# Fitting a nanobody to a charged patch on a nitroreductase

This site on a bacterial nitroreductase poses a problem of mixed chemistry. Arginines and a lysine lie along a strand and its neighbouring loops and helices, two acidic side chains sit nearby, and between them is a small nonpolar surface. A binder has to accommodate both signs of charge while covering that surface, and every charged group it buries gives up contact with water.

The target sequence is: MLDSPAVARPFPRLALRALSGLHIALYRLTRGRLGKRLARHDMLLLTTTGRHSGRPHTVPLLYLRVKGELAVIASYGGHPTHPDWYRNLLAEPHAEVQADGKSFPVIARTAEPAERPRLWALAVAEYPGYAGYQEKTDRTIPVVLLRRV

The starting nanobody is: QVQLVESGGGLVQAGGSLKVSCAASGRTFDIYSVAWFRQAPGKEREFVSGINSGGGTNYADSVKGRFTISRDNTKNTVSLQMDSLKPEDTAVYYCAASDADLSKAWPPILFDYWGQGTQVTVSS

Predicted structure:
Amino acid sequence: MLDSPAVARPFPRLALRALSGLHIALYRLTRGRLGKRLARHDMLLLTTTGRHSGRPHTVPLLYLRVKGELAVIASYGGHPTHPDWYRNLLAEPHAEVQADGKSFPVIARTAEPAERPRLWALAVAEYPGYAGYQEKTDRTIPVVLLRRV
Amino acid sequence: QVQLVESGGGLVQAGGSLKVSCAASGRTFDIYSVAWFRQAPGKEREFVSGINSGGGTNYADSVKGRFTISRDNTKNTVSLQMDSLKPEDTAVYYCAASDADLSKAWPPILFDYWGQGTQVTVSS
């Protein structure tokens, strides 16, 4: 539901925000006891600057590590439009990541077409549900690289 | 810009043991995952074992319990201890490296650096 291939689905805006808030709280409380796949090195919290509000918005995302960067997938469950966090990054690429108990600033970039096929293969290798999401939409699902600054 | 060199292959009797090693040089700090693949005559190259940046390991079902992968970061080497060897383990063993941090699946397409291979022959 929150851009996770296992839980992403279309919801009304208000319900989606409430579920996102609950998911963040559960991520913090249950890291070591529930869903090892979701609580371990697979999940980060990304805080972006709202493109309309200017306020911070935090979402939990599955991530991958590749060549000193973090990769996150703007799949939105195969929805035909981009998720808000990706649109926020297009407007302001500086963001904050919390992963493995540490918080640090990052700068985001969308993977270029030449590098995307390998990064997509990595995403599918680690989270097979992503393969189905690309089939559901005509948009090319962005792969976003986050480099610690 | 990473070079991989395998060593330790050879001929061994069934039930025996052998240790193959992979020495890495060049820009090795960008390498997050190292794996062993093998290829028997007339067969496709297959995954054997891998080790990631956090020390997490993975094994093909055919070798689980018999093979052990380990890493020595001070020597930039990854080793595969192969115990209880069988004739079907006969293959060229390749070391491969990736700048991606793998855990669940280890497809060859994610490995950009390959050694030239070392022959392991298990006689009956």

Residues are numbered sequentially along each chain, not by an antibody scheme. All structures and outcomes here are computed predictions, not measurements.

At the start, the binder relies mostly on CDR3. Its D99 and D101 form backbone hydrogen bonds with target K67 and R65, its A100 and L110 cover target L122, and its D99 and D112 both pair with target R118. This design is the current lead, and an edit is carried forward only when its variant takes over that role.

## Trial 1: S103K

If the binder undergoes S103K, its complex is predicted to form about as readily, so the edit is not kept. In CDR3, S103 hydrogen-bonds to target E126 through both backbone and side chain. Lysine could suit this acidic corner, but here it only grazes target D42 and E126, and binder D101 loses its salt bridge to target R65.

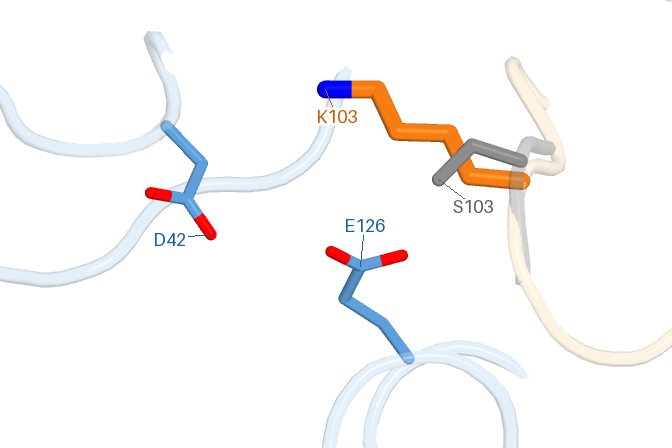
S103K beside target D42 and E126, with the old side chain gray, the new one orange and target residues blue. These views use one predicted model apiece and draw its polar contacts as dashes; the text goes by what most predictions agree on, which may be fewer bonds.

## Trial 2: Y32H

Y32H, in CDR1, is a probable large impairment. The tyrosine rests against target R65 and hydrogen-bonds to the backbone of target G68. With the smaller histidine, the model cannot place the binder reliably, so there are no new contacts to explain the drop.

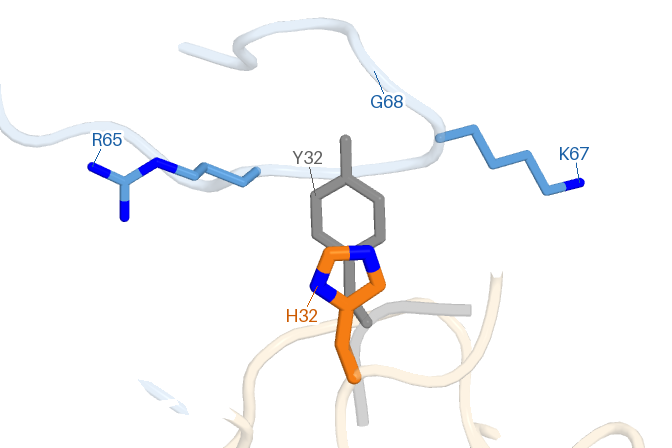
Y32H with target R65, K67 and G68.

## Trial 3: D101Y, K104G and L110F

Compared with the current lead, the binder carrying D101Y, K104G and L110F shows a large predicted loss of affinity. These CDR3 edits remove a charge paired with target R65, strip a side chain from target E126, and enlarge the residue covering target A121 and L122. No dependable pose emerges, and the loss cannot be assigned to one edit.

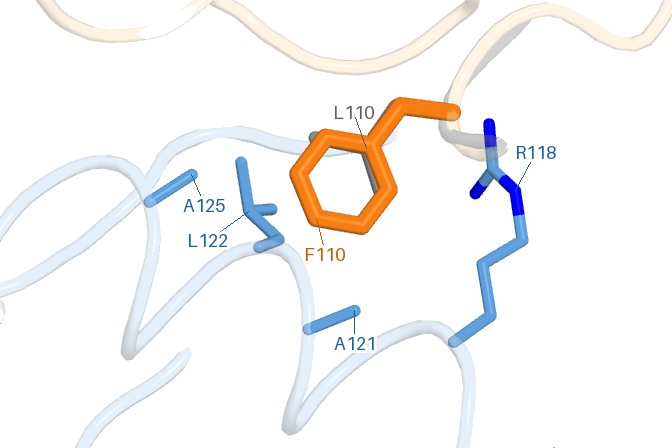
L110F, with the variant laid onto the earlier design's pose, beside target R118, A121, L122 and A125.

## Trial 4: D101Y, S103K and K104G

D101Y, S103K and K104G together are computed to bind better, and this variant becomes the current lead. Binder Y101 gives up the salt bridge to target R65 but keeps the packing and backbone hydrogen bond. K103 now forms a salt bridge with target D42, while G104 retains a backbone hydrogen bond to target E126. Binder A105 gains a backbone bond with target A125, and binder Y32 slips off R65.

Glycine's flexibility may help the loop settle, though no edit is isolated. The contrast with trial 3 suggests that L110F is harmful, that S103K helps in this company, or both.

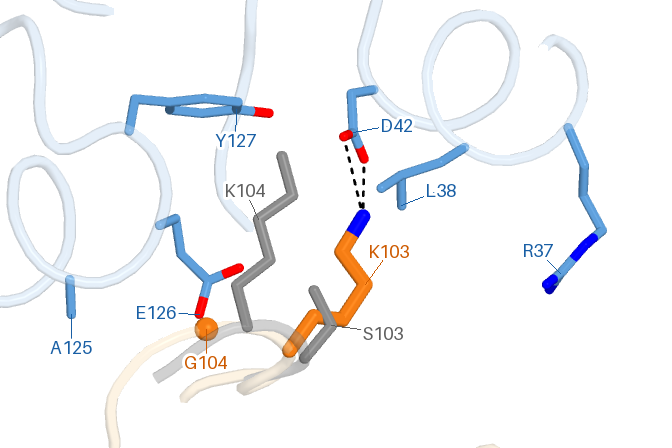
K104G and S103K among target R37, L38, D42, A125, E126 and Y127.

## Trial 5: F29E, Y32L and G54D

With F29E, Y32L and G54D, the complex is expected to form more readily, and all three are carried forward. In CDR1, L32 packs against target R65, which the tyrosine had left. In CDR2, D54 adds a salt bridge to the same arginine where glycine made no lasting contact. Position 29 stays clear of the target before and after.

Arginine has a hydrocarbon stem and a charged tip, so pairing it with both a leucine and an aspartate plausibly explains the gain.

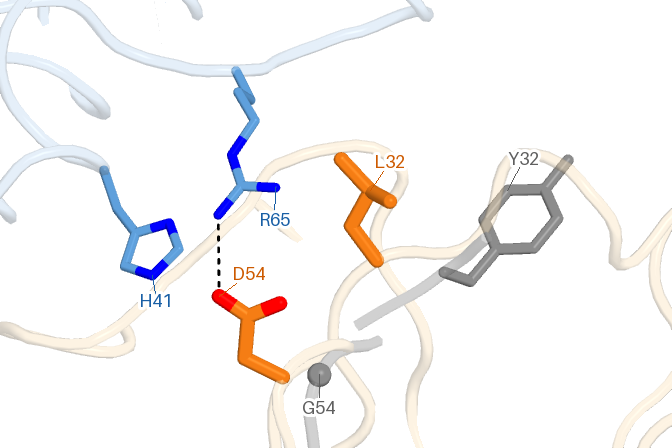
G54D and Y32L near target H41 and R65.

## Trial 6: K103F, L110M and D112Q

K103F, L110M and D112Q amount to a probable impairment and are dropped. Binder F103 packs against target L34, R37, E126 and Y127, but cannot keep the salt bridge to D42. M110 preserves leucine's contacts and adds packing on target R118, while Q112 replaces a salt bridge to R118 with a hydrogen bond. The extra packing does not rescue the set, and the lost pairing with D42 is one possible cause.

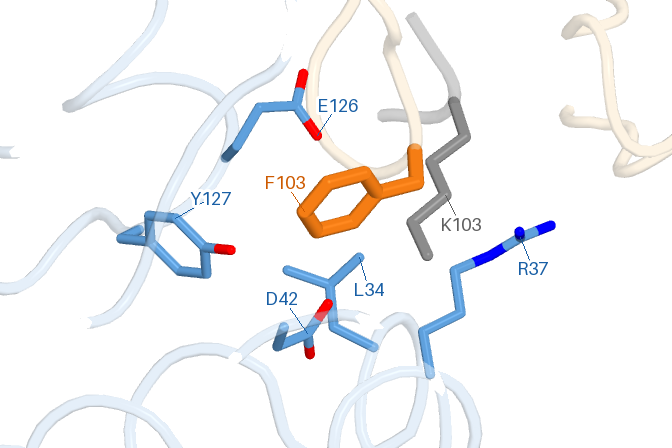
K103F among target L34, R37, D42, E126 and Y127.

## Trial 7: L102V

Relative to the current lead, L102V brings a predicted gain in affinity and is kept. This CDR3 leucine only brushes target L122 and E126, and valine only brushes L122. The new contacts appear elsewhere: binder K103 packs against target E126 and forms a salt bridge with it, and binder D112 packs against target R118. The shorter, branched side chain may help by positioning its neighbours.

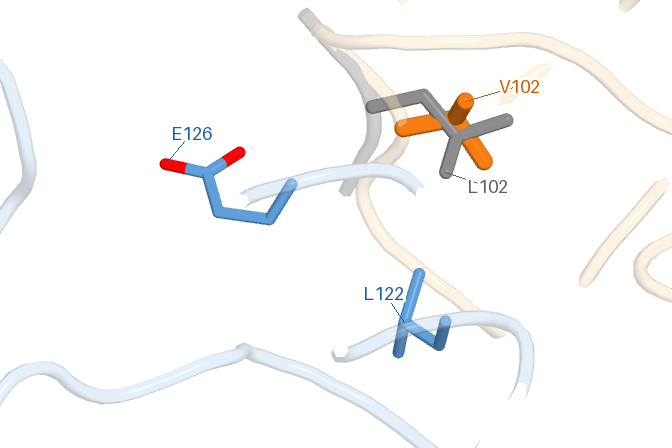
L102V near target L122 and E126.

## Trial 8: L32Y, D54R and G104N

L32Y, D54R and G104N come out far worse in the predictions. Binder Y32 reaches target K67 and the G68 backbone instead of packing on R65. R54 finds a salt bridge with the target's D100, but puts positive charge close to target R65. N104 hydrogen-bonds to target E126, while binder K103 loses its packing there. Repulsion at R65 is a reasonable suspect, though all three edits could contribute.

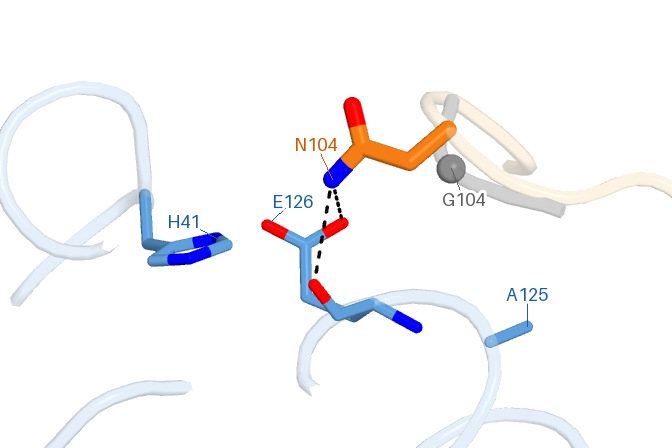
G104N beside target H41, A125 and E126.

## Trial 9: L32I, S98N and D112E

If the binder takes on L32I, S98N and D112E, the complex is predicted to form far less readily. I32 loses steady contact with target R65, and CDR3 position 98 remains at the fringe of target R118. E112 keeps aspartate's charge, yet the longer side chain loses both the salt bridge and the packing with R118. A new salt bridge from binder D30 to target K67 does not compensate.

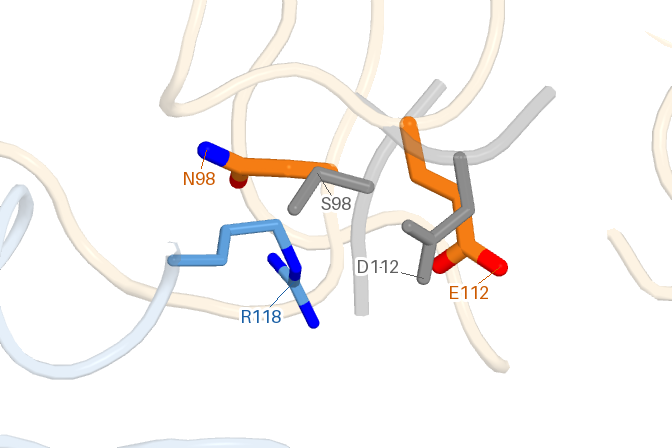
D112E and S98N near target R118.

## Trial 10: L32I

L32I alone is a probable wash, so leucine stays. Isoleucine again fails to hold contact with target R65, and binder K103 moves near that like-charged residue. Packing from position 32 therefore seems dispensable in this design. The previous trial's drop more likely involves S98N, D112E or the combination.

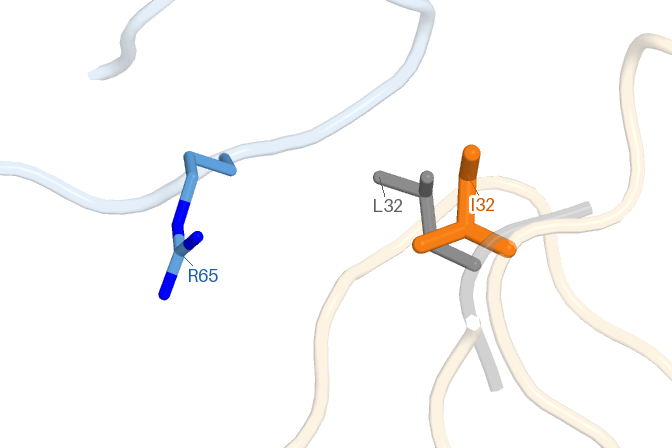
L32I near target R65.

## Trial 11: Y101W

Against the current lead, Y101W shows a large loss of modelled affinity. Tryptophan keeps the backbone hydrogen bond and packing with target R65, and binder D30 gains contact with target K67. However, the binder's A100 no longer packs against target V66. The larger ring may shift the loop off that nonpolar contact.

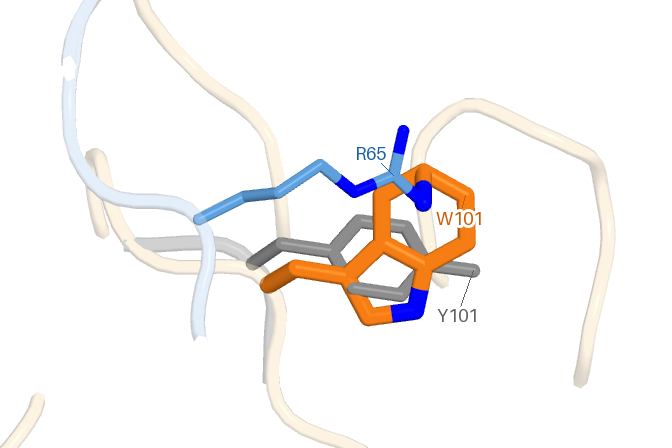
Y101W against target R65.

## Trial 12: Y101D

Y101D, which restores the starting residue, is also computed to bind far worse. Aspartate regains its salt bridge with target R65, binder S53 hydrogen-bonds to R65, and binder D30 pairs with target K67. Meanwhile, binder A100 leaves target V66, and binder K103 loses its packing and salt bridge with target E126. Both replacements for tyrosine cost the V66 contact, which suggests that Y101 helps seat the whole loop.

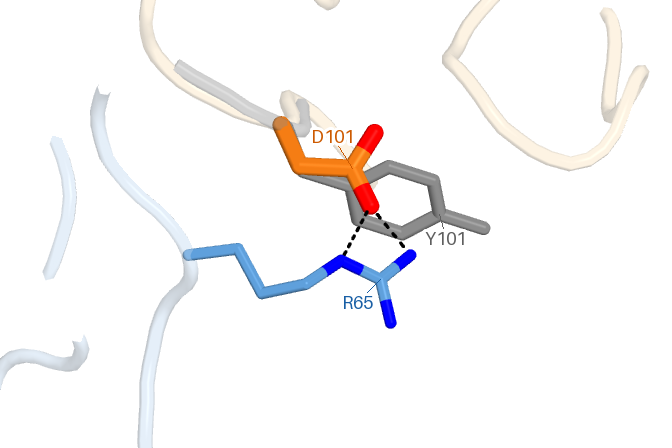
Y101D against target R65.

## Trial 13: S98I, Y101R and K103Q

With S98I, Y101R and K103Q, the complex is expected to form much less readily. The model finds no trustworthy pose, so only the old contacts offer clues. Binder S98 scarcely meets target R118, but Y101R puts a positive charge at the position facing target R65, and K103Q removes the charge paired with target D42 and E126. Either change could plausibly hurt.

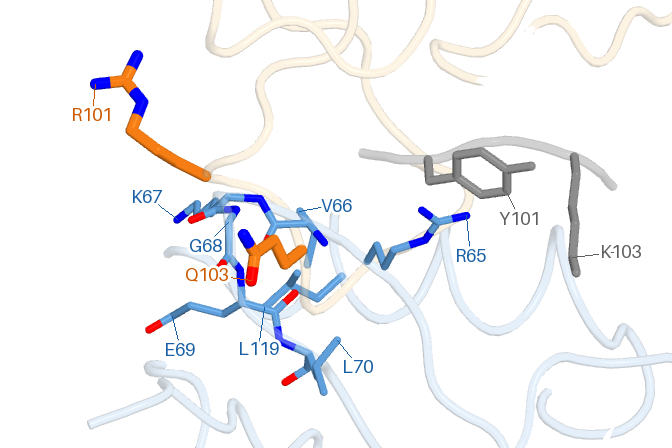
K103Q and Y101R, with the variant laid onto the earlier design's pose, near target R65, V66, K67, G68, E69, L70 and L119.

## Trial 14: D112N

D112N is a probable improvement and joins the current lead. Aspartate's salt bridge and packing with target R118 give way to a hydrogen bond from asparagine, and binder I109 now packs against that arginine. Binder D99 still supplies R118 with a negative partner, so a second charge may be unnecessary. Asparagine keeps aspartate's length, whereas the longer glutamine and glutamate appeared only in sets predicted to bind worse.

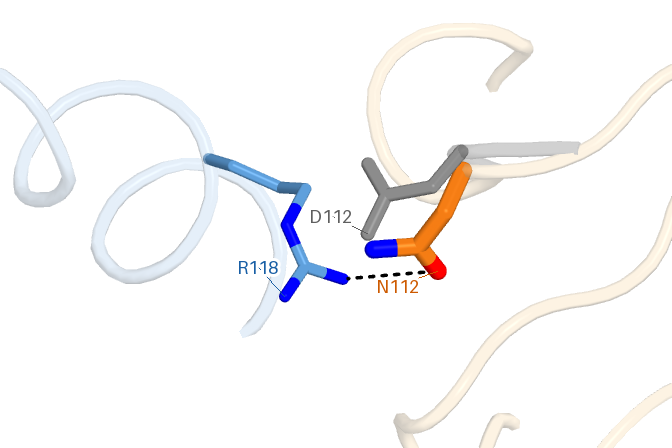
D112N beside target R118, with the old binder laid onto the new pose.

## Trial 15: S53D, D54F and D99F

Compared with the current lead, S53D, D54F and D99F give a large predicted loss of affinity. In CDR2, D53 takes over the salt bridge to target R65, while F54 hardly reaches it. F99 keeps its backbone bond and packing with target K67 but cannot form the salt bridge to R118.

Binder A100 leaves target V66, I109 stops packing on target R118, and the backbone bond to R118 moves from L110 to I109. Binder R27 also approaches the like-charged target K67. Leaving R118 without a salt bridge may matter, but these edits are not separated.

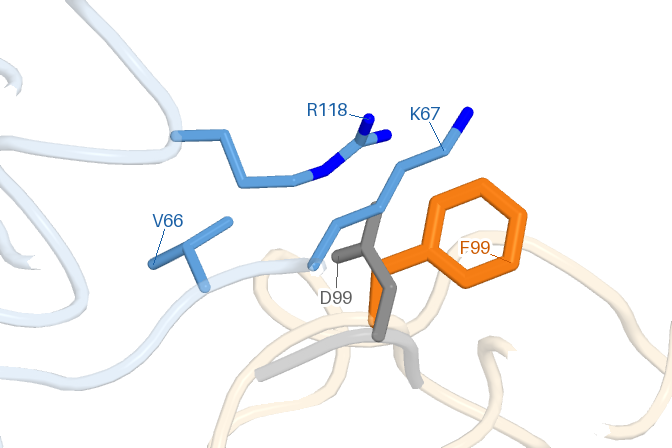
D99F with target V66, K67 and R118.

## What this target wants from a binder

The best design comes from trial 14 and carries F29E, Y32L, G54D, D101Y, L102V, S103K, K104G and D112N. It has a confidently modelled interface and is predicted to bind far better than the start.

Its sequence is: QVQLVESGGGLVQAGGSLKVSCAASGRTEDILSVAWFRQAPGKEREFVSGINSDGGTNYADSVKGRFTISRDNTKNTVSLQMDSLKPEDTAVYYCAASDAYVKGAWPPILFNYWGQGTQVTVSS

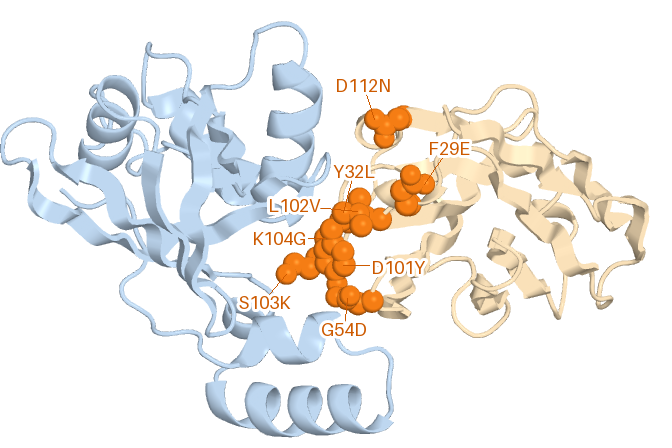
The whole final complex, with the target pale blue, the binder pale orange and side chains that differ from the start as orange spheres.

The predictions favor a CDR3 anchored by backbone hydrogen bonds, from binder D99, Y101, A105 and L110 to target K67, R65, A125 and R118 respectively. Nonpolar side chains fill the middle: binder A100 covers target V66 and L122, while I109 and L110 lie against the helix bearing R118, A121 and L122.

Around target R65, they favor tyrosine at binder position 101 and an acid at 54, with leucine or isoleucine at 32. At target R118, they favor aspartate at 99 and a short, neutral asparagine at 112. Target D42 and E126 suit lysine at 103, flanked by valine at 102 and glycine at 104. The evidence is most direct for positions 101, 102 and 112, where single edits change the outcome.

The predictions disfavor tryptophan or aspartate at 101 in the developed loop, and histidine at 32 in the starting design. Grouped edits also argue, less firmly, against added positive charge facing R65, phenylalanine at 110, longer side chains at 112, and removing the charge at 99 or 103. A new salt bridge is a poor bargain here when the loop loses its other contacts to make it.